Editing an antibody against L antigen family member 3

The target is L antigen family member 3 from Cercopithecidae, possibly a single domain of it: MRDADADAGGGADGGAGTLSVPFPTPLEAEIAHGSLVPDAEPHQRVVGKDLTVSGRILAIRWKAEDCRLLRISVINFLDHLSLVVRTMQRFGPPVSR

The starting antibody Fv, numbered sequentially along each chain, is: VH: QVQLVQSGGGLVKPGGSLRLSCAASGFTFSTYPMSWIRQAPGKGLEWVSDINIASTKIEYADFVKGRLTISRDNVKNSMYLHMNSLRVEDTAVYYCARYKHAPDVWGQGTLVTVSA VL: EIVMTQSPGTLSLSPGETATLSCRASQMDSDAISAWYQQRRGQAPRLLIYGEKRRDTDTPDRFRGSGSGTDFILTISRLEPEDFAVYYCQYQTTTPMTFGQGTKLEIK

Computed backbone of the complex, before any changes:
């Protein structure tokens, strides 16, 4: 998960970006996903950000009208992800040994 | 709707035992760590215990270690606090809480009174 | 063991004013995460701020968290009547987790 592969781009008219974050197990990717999205019904749209999980990979895709907005969203997400990872490490592996 | 509903508690004599229960609904219980926090009458919040999703990492505050046992049942979406050898100073409202980034969803609290 | 000390113990203000609540950890832990809670009379605590500055989902934007290291601040702008309650800080280390003793925010 520390070896995230990022492709954040953009231009004056807008931009797109992707980030793929690998986790040690599929369950950990699901837990991280759940911690990064709200529990309540999402009636407020996060402009241009979509989070999905496939196996061990948490994938984030951005679309933004403005590259500055894209950059702000990416930086804020990375800060939030760091907090989620520290919290998960606090409780140790989610799988019985 | 996301909620935690607590049950158990009551009045017991010193040395007695109780089991507190915390039932979850409205979210995927099995993917969140859980906590117990207590509050003595007129006092502040005091952390009691944490349990991870697989029950492989369990932590207790020093003052309750050895007398209280946390457990969870991910099939029944429930967490428990097994309390033994209770003392007058254990008198408090006990809260269960879901741990997302911090204790973010709290139960309504269960009063435990230990009195001769 | 890390002790969390809140100040002031009691803060008396009027609606519309700005409250500033302080919290200090007795020792630095670079991996620790701070949080702030509100407890209204007769209710369970409610998470307001986690990770120093992030508001929980239902926390109004007039609540702002800040700070670093061992010193943390909760600022409440444009106080509403429902904001007069007890506030607790928490320092989340690997173990143990500790709460401050609380700050009572009361109507002047």
């Amino acid at each position: 998960m520390r070896d995230a592969d990022a492709d954040a781009g953009g231009g004056a008219d807008g931009g797109a970006g992707t980030l793929s974050v690998p986790f040690p197990t599929p369950l950990e990717a699901e837990i991280a996903h759940g911690s990064l999205v709200p529990d309540a019904e999402p009636h407020q749209r996060v402009v241009g950000k979509d989070l999905t999980v496939s196996g061990r990979i948490l994938a984030i895709r951005w679309k933004a009208e403005d590259c500055r907005l894209l950059r702000i969203s990416v930086i804020n997400f990375l800060d939030h992800l760091s907090l989620v990872v520290r919290t998960m490490q606090r409780f140790g592996p989610p799988v019985s040994r | 709707q996301v909620q935690l509903v607590q049950s158990g508690g009551g009045l017991v004599k010193p040395g007695g035992s109780l089991r507190l229960s915390c039932a979850a609904s409205g979210f995927t219980f099995s993917t969140y760590p859980m906590s117990w926090i207590r509050q003595a009458p007129g006092k502040g919040l005091e952390w009691v215990s944490d349990i991870n999703i697989a029950s492989t990492k369990i932590e207790y505050a020093d003052f309750v270690k050895g007398r209280l046992t946390i457990s969870r049942d991910n099939v029944k979406n429930s967490m428990y606090l097994h309390m033994n050898s209770l003392r007058v100073e254990d008198t408090a409202v006990y809260y269960c809480a879901r741990y997302k980034h911090a204790p973010d969803v709290w139960g309504q609290g269960t009063l435990v009174t230990v009195s001769a | 063991e890390i002790v969390m000390t809140q100040s002031p113990g009691t803060l008396s203000l009027s609606p519309g004013e700005t409250a500033t609540l302080s919290c200090r950890a007795s020792q630095m832990d670079s991996d620790a995460i701070s949080a702030w809670y509100q407890q209204r009379r007769g209710q369970a605590p409610r998470l307001l701020i986690y990770g120093e500055k992030r508001r929980d989902t239902d926390t109004p934007d007039r609540f702002r968290g800040s700070g670093s290291g061992t010193d943390f601040i909760l600022t409440i702008s444009r106080l509403e009547p429902e904001d007069f309650a007890v506030y607790y800080c928490q320092y989340q280390t690997t173990t143990p987790m500790t709460f401050g003793q609380g700050t009572k925010l009361e109507i002047k």

All structures and binding effects described here are predicted by computer, not measured in a laboratory.

Candidate 1 puts valine in place of heavy-chain Pro33, and tyrosines in place of heavy-chain Asn52 and Lys57. Against the target, this form is predicted to perform far worse than the baseline, the best design so far. The original residues, in CDR-H1 and CDR-H2, all pack against target Phe91, while Asn52 and Lys57 hydrogen-bond to the backbone of target Phe91 and Arg90, respectively. The variant cannot be placed reliably on the target, so its contacts are unknown. The starting design remains the baseline.

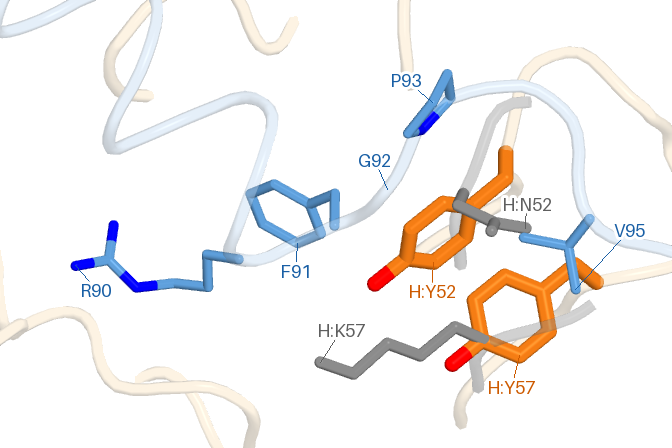
Tyrosines in place of heavy-chain Asn52 and Lys57 near target Arg90, Phe91 and Pro93, with old side chains gray, new ones orange and target residues blue. Each close-up shows one of several predicted models, with close polar atoms joined by dashes; a bond that most other predictions lack is treated as absent in the text.

Candidate 2 has glutamate in place of light-chain Asp31, methionine in place of light-chain Tyr50 and glutamate in place of light-chain Arg54. Here the edits lower predicted binding, and are dropped. Arg54, in CDR-L2, hydrogen-bonds to target Asn76 and forms a salt bridge with target Asp79. Glu54 keeps only the packing on target His80, and its charge probably suits Asp79 poorly. Met50 loses the framework tyrosine's contact with target Leu83, while position 31 stays peripheral.

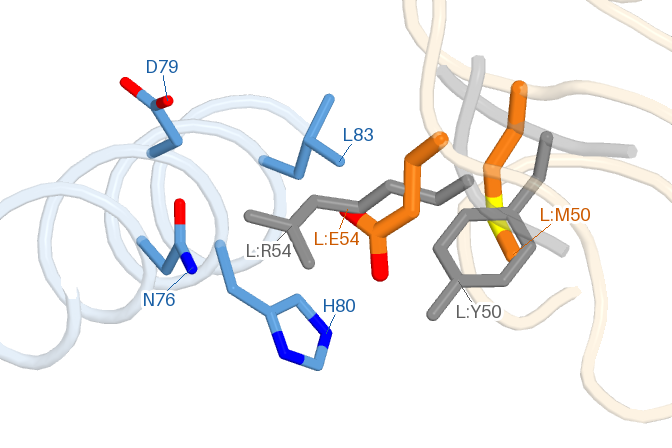
Glutamate in place of light-chain Arg54 and methionine in place of light-chain Tyr50, with target Asn76, Asp79, His80 and Leu83.

Candidate 3 uses serine in place of heavy-chain Arg98, tryptophan in place of heavy-chain Lys100 and serine in place of light-chain Ala32. With these edits, the antibody is predicted to bind less tightly, so the baseline stands. Arg98 and Lys100, in CDR-H3, each give up a salt bridge to target Asp39. Trp100 packs instead on target Ile31, Thr87 and Met88, and Ser32 gains a backbone hydrogen bond with target Arg86, but these apparently do not compensate.

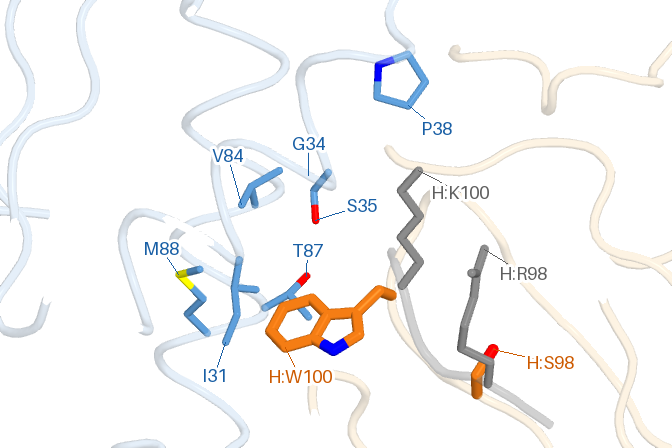
Tryptophan in place of heavy-chain Lys100 and serine in place of heavy-chain Arg98, with target Ile31, Ser35, Thr87 and Met88.

Candidate 4 has threonine in place of light-chain Asp31. Of the baseline and this variant, the better predicted binder is neither, and the edit is not kept. Either side chain only grazes target Arg86, which suggests that the charge at this CDR-L1 position contributes little.

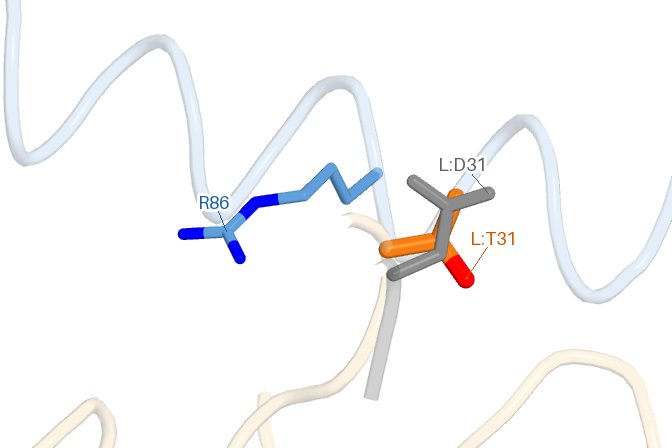
Threonine in place of light-chain Asp31, beside target Arg86.

Candidate 5 puts serine in place of heavy-chain Lys100. Little or no effect on affinity is expected, and the lysine stays. Serine gives up the packing on target Ser35 and the salt bridge to target Asp39, while heavy-chain His101 gains contact with target Leu83. That bridge seems dispensable, perhaps because heavy-chain Arg98 still pairs with Asp39.

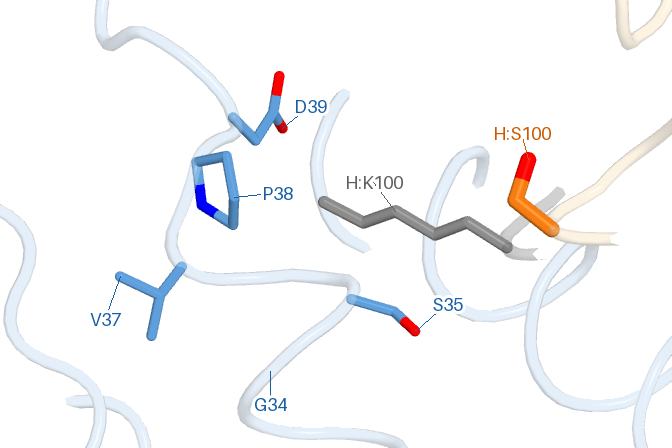
Serine in place of heavy-chain Lys100, with target Ser35, Val37 and Asp39.

Candidate 6 combines valine in place of heavy-chain Pro33 with tryptophan in place of heavy-chain Lys57. The computed effect on binding is strongly detrimental, and neither edit is retained. Both new residues still pack on target Phe91, but the lysine's hydrogen bond to the backbone of target Arg90 disappears. Hydrophobic contact alone seems insufficient here, though either edit could be responsible.

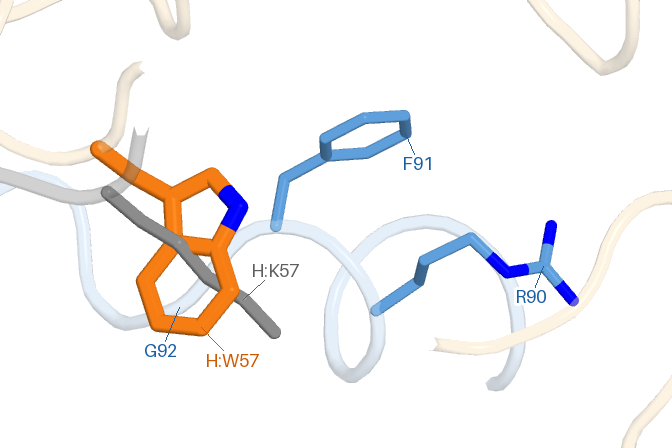
Tryptophan in place of heavy-chain Lys57, with target Arg90, Phe91 and Gly92.

Candidate 7 has leucine in place of heavy-chain Ile53. This form is predicted to perform on a par with the baseline, which is unchanged. The two side chains are similar in size and hydrophobicity, and each packs from CDR-H2 against target Pro94, so moving the branch point appears to matter little.

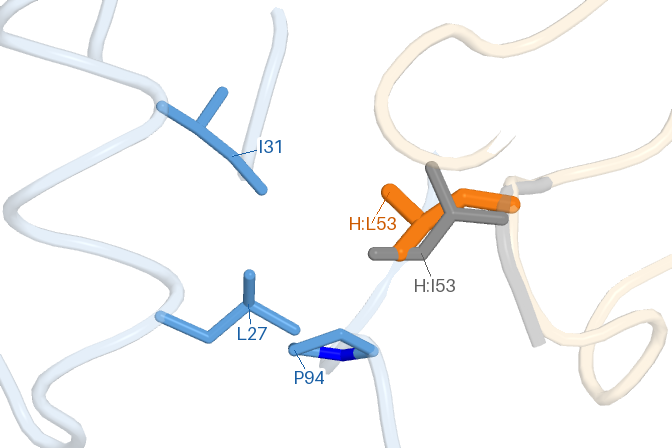
Leucine in place of heavy-chain Ile53, with target Leu27, Ile31 and Pro94.

Candidate 8 puts leucine in place of heavy-chain Pro33. Here the edit sharply lowers predicted binding, and is discarded. Leucine still touches target Phe91, although light-chain Ile33 loses its packing on target Arg86. The contacts hardly explain so large a drop. Proline's compact ring or its restraint on the backbone may be important, which would also fit the valine variants.

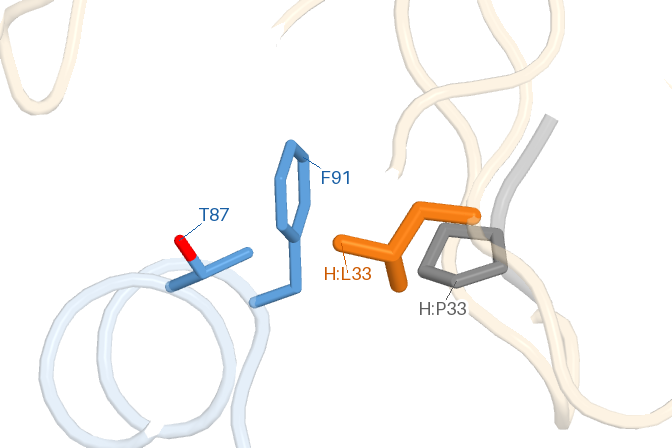
Leucine in place of heavy-chain Pro33, with target Thr87 and Phe91.

Candidate 9 uses serine in place of heavy-chain Asn52, isoleucine in place of heavy-chain Tyr99 and lysine in place of light-chain Arg54. With these edits, the antibody is expected to bind far less tightly, so the baseline holds. Ser52 lacks the hydrogen bond to the backbone of target Phe91, and Ile99 loses contact with target Thr87. Lys54, though still positive, packs on target Asp79, His80 and Leu83 without making arginine's polar bonds. The hydrogen bond to target Arg90 also passes from light-chain Thr93 to Gln92. The individual costs cannot be separated.

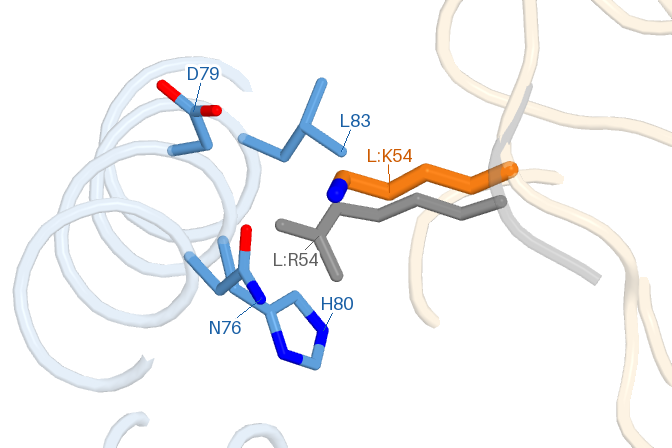
Lysine in place of light-chain Arg54, with target Asn76, Asp79, His80 and Leu83.

Candidate 10 has alanine in place of heavy-chain Thr56, aspartate in place of light-chain Tyr50 and glycine in place of light-chain Arg54. Of the two designs, the better predicted binder is the baseline, by a wide margin. Neither new light-chain residue keeps a stable hold on the target helix bearing Asp79, His80 and Leu83, and heavy-chain His101 loses its hydrogen bond to His80. Ala56 only brushes target Ser96, where threonine packs. Uncovering the helix is a plausible cause.

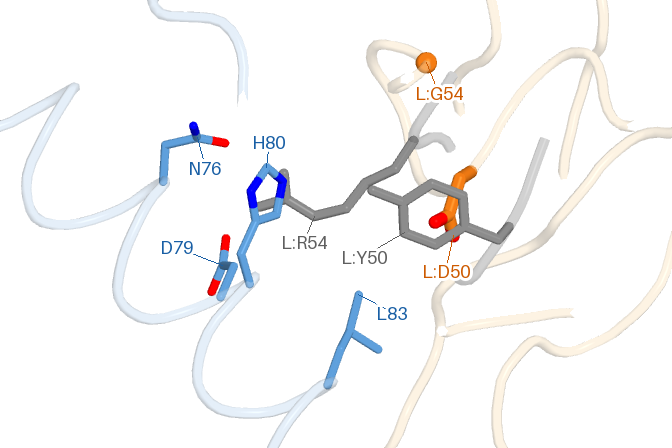
Glycine in place of light-chain Arg54 and aspartate in place of light-chain Tyr50, with target Asn76, Asp79, His80 and Leu83.

Candidate 11 puts tyrosine in place of heavy-chain Asn52, this time alone. The expected effect on affinity is severely detrimental, and asparagine stays. The ring packs on target Phe91 but does not reproduce the hydrogen bond to its backbone, and neighboring heavy-chain Ile53 loses target Pro94. New packing on target Leu83 and Thr87 elsewhere does not rescue it. Since serine also misses this bond, asparagine's amide probably offers the reach and geometry needed.

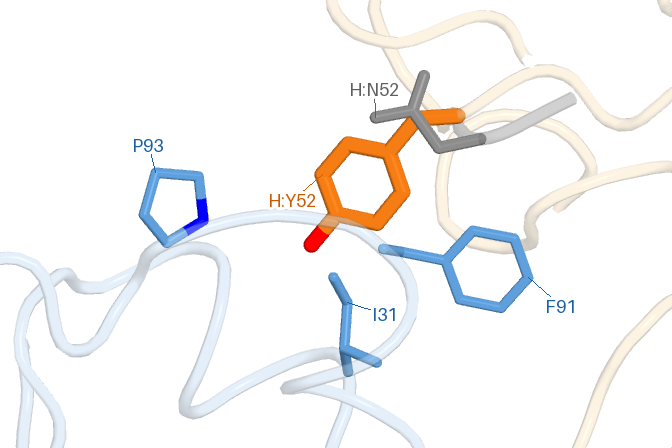
Tyrosine in place of heavy-chain Asn52, with target Ile31, Phe91 and Pro93.

Candidate 12 combines leucine in place of heavy-chain Thr31 with phenylalanine in place of heavy-chain Tyr99. The computed effect on binding is favorable, and this becomes the baseline. Leu31, in CDR-H1, extends the packing on target Ile31 to Glu30. Phe99 keeps target Thr87 and Phe91 and adds Arg90. Elsewhere, heavy-chain Val2 reaches target Asp39, heavy-chain Lys100 hydrogen-bonds to the backbone of target Gly34, and light-chain Tyr50 to target His80. More nonpolar side chains may fit these helices better, but neither edit is tested alone.

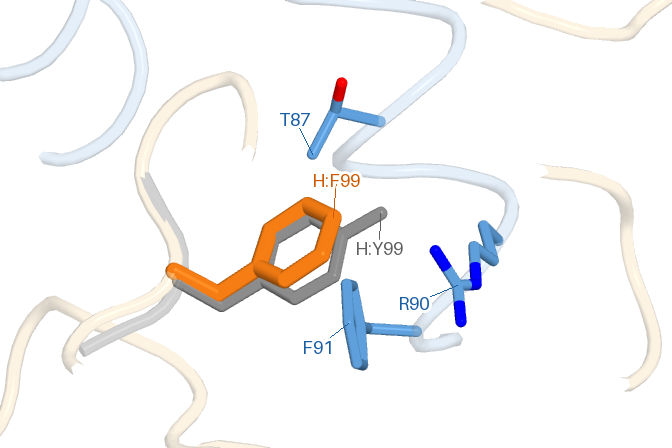
Phenylalanine in place of heavy-chain Tyr99, with target Thr87, Arg90 and Phe91.

Candidate 13 has serine in place of heavy-chain Asp104. This form is predicted to perform better than the baseline, and replaces it. The CDR-H3 aspartate lies close to target Asp39, which is also negative. Serine makes no lasting contact, so the gain probably comes from removing repulsion. In the new model, heavy-chain Lys100 forms a salt bridge with Asp39, heavy-chain Tyr32 hydrogen-bonds to the backbone of target Gly34, and heavy-chain Ile53 packs on target Ile31, although heavy-chain Leu31 loses target Glu30.

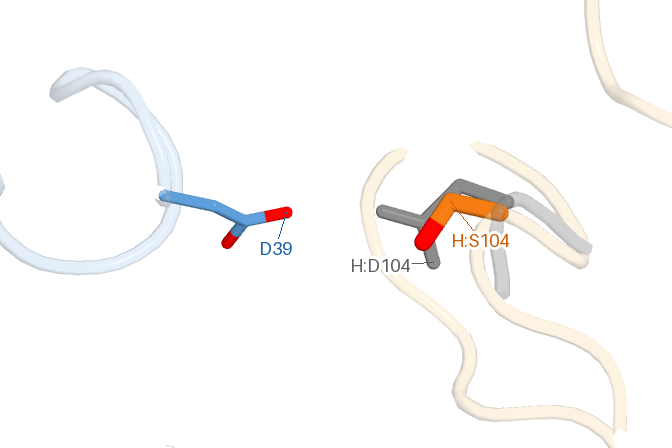
Serine in place of heavy-chain Asp104, near target Asp39.

Candidate 14 uses leucine in place of heavy-chain Ala54, glycine in place of light-chain Asp31 and glutamate in place of light-chain Tyr50. Here the edits greatly lower predicted binding, and none is kept. Leu54 retains target Pro94 but loses Val95, and Gly31 remains marginal. Glu50 gives up the hydrogen bond to target His80 and the packing on Leu83. Heavy-chain His101 gains contacts along that helix, while heavy-chain Lys100 loses its hydrogen bonds to the target backbone. Every replacement for Tyr50 loses contact, which points to a role for its ring without isolating it.

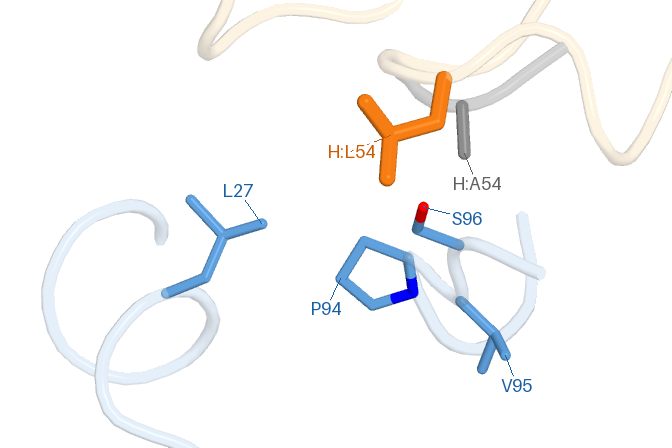
Leucine in place of heavy-chain Ala54, with target Pro94, Val95 and Ser96.

Candidate 15 puts proline in place of heavy-chain Ile53. With this edit, the antibody is predicted to bind less tightly, so isoleucine stays. Proline packs on target Pro94 rather than Ile31. Heavy-chain Leu31 picks up Ile31 and heavy-chain Asn52 bonds to the backbone of target Pro93, so the contacts leave the decline partly unexplained. Proline may be too short, or may constrain CDR-H2 unfavorably.

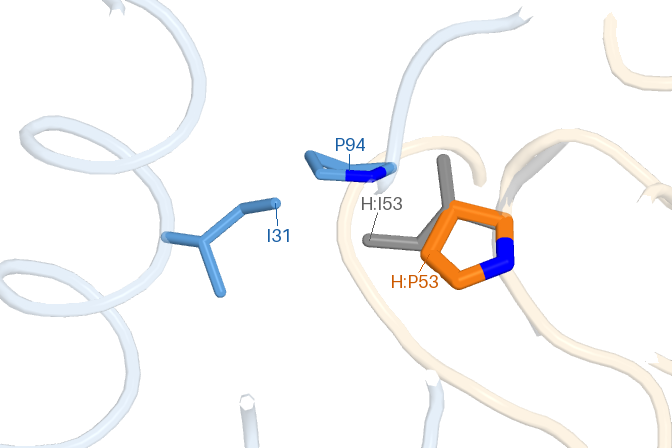
Proline in place of heavy-chain Ile53, with target Ile31 and Pro94.

Candidate 16 has phenylalanine in place of heavy-chain Tyr32, tyrosine in place of heavy-chain Ile53 and tyrosine in place of light-chain Arg54. Of the two designs, the better predicted binder is the variant, which becomes the baseline. Tyr53 spans target Ile31, Phe91 and Pro94, where isoleucine packs only on Ile31. Tyr54 gives up target Asn76 and the salt bridge, but hydrogen-bonds to target Asp79 and packs on it and His80. Phe32 trades a hydrogen bond for packing on target Gly34. Heavy-chain Leu31 and light-chain Tyr50 gain packing as CDR-H3 sheds some contacts. Broader aromatic coverage may explain the gain, though the credit cannot be divided.

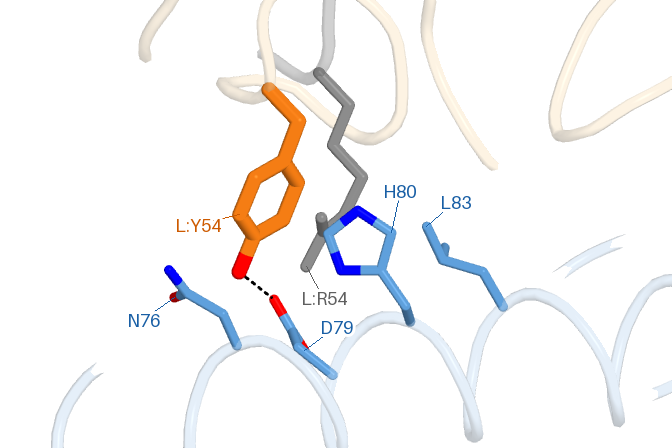
Tyrosine in place of light-chain Arg54, with target Asn76, Asp79, His80 and Leu83.

Candidate 17 combines tyrosine in place of heavy-chain Asn52 with arginine in place of heavy-chain Lys100. The expected effect on affinity is detrimental, and the baseline stands. Tyr52 again lacks the hydrogen bond to target Phe91, and heavy-chain Thr56 loses its bond to the backbone of target Pro93. Arg100 keeps the salt bridge to target Asp39 and adds packing on Pro38, but heavy-chain Arg98 loses its own bridge. Given candidate 11, Tyr52 is the likelier cause.

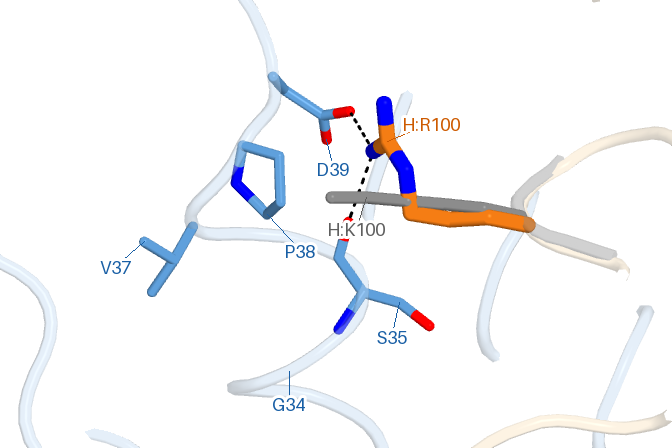
Arginine in place of heavy-chain Lys100, with target Ser35, Val37, Pro38 and Asp39.

Candidate 18 puts glycine in place of heavy-chain Tyr53 and serine in place of light-chain Tyr54. The computed effect on binding is strongly detrimental, so both tyrosines stay. Gly53 has no side chain to cover target Ile31, Phe91 and Pro94, while Ser54 loses target Asp79 and scarcely reaches His80. This supports the value of the rings as a pair, without showing which matters more.

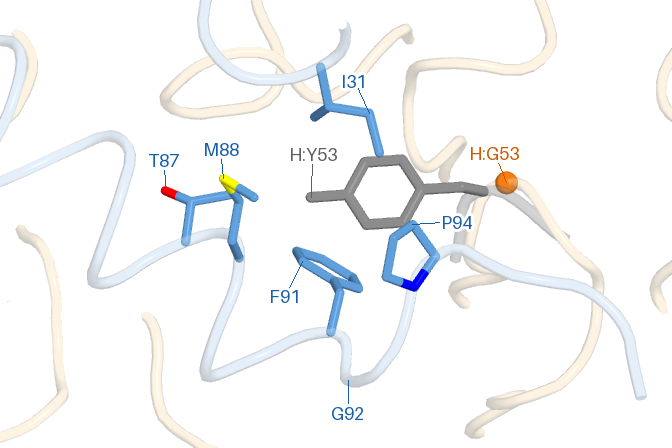
Glycine in place of heavy-chain Tyr53, with target Ile31, Phe91 and Pro94.

The best design overall is candidate 16, which has a confidently modelled interface and is predicted to bind far better than the start. It carries heavy-chain Leu31, Phe32, Tyr53, Phe99 and Ser104, together with light-chain Tyr54.

Its sequence is: VH: QVQLVQSGGGLVKPGGSLRLSCAASGFTFSLFPMSWIRQAPGKGLEWVSDINYASTKIEYADFVKGRLTISRDNVKNSMYLHMNSLRVEDTAVYYCARFKHAPSVWGQGTLVTVSA VL: EIVMTQSPGTLSLSPGETATLSCRASQMDSDAISAWYQQRRGQAPRLLIYGEKYRDTDTPDRFRGSGSGTDFILTISRLEPEDFAVYYCQYQTTTPMTFGQGTKLEIK

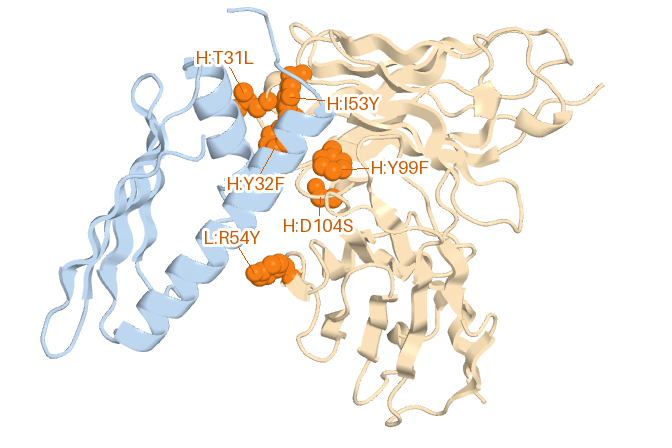
The whole final complex, with the target pale blue, the antibody pale orange and side chains that differ from the start as orange spheres.

The predictions favor a binder that closely surrounds target Phe91. That means compact proline at heavy-chain 33 and aromatic rings at heavy-chain 53 and 99, with heavy-chain Asn52 and Lys57 hydrogen-bonding to the target backbone and heavy-chain Asp50 pairing with target Arg90. Nonpolar side chains at heavy-chain 31 and 32 suit the target helix from Glu30 to Gly34.

Near target Asp39, the models favor a positive partner such as heavy-chain Arg98 and a neutral residue at heavy-chain 104. Along target Asp79, His80 and Leu83, they favor tyrosines at light-chain 50 and 54, which can both pack and hydrogen-bond. Light-chain 31 and heavy-chain 100 each tolerate a small polar replacement.

The predictions argue most directly against leucine at heavy-chain 33, tyrosine at heavy-chain 52, proline at heavy-chain 53 and a negative charge at heavy-chain 104. On evidence from combined edits, they also discourage removing both positive partners of target Asp39, or putting small or acidic residues at light-chain 50 and 54.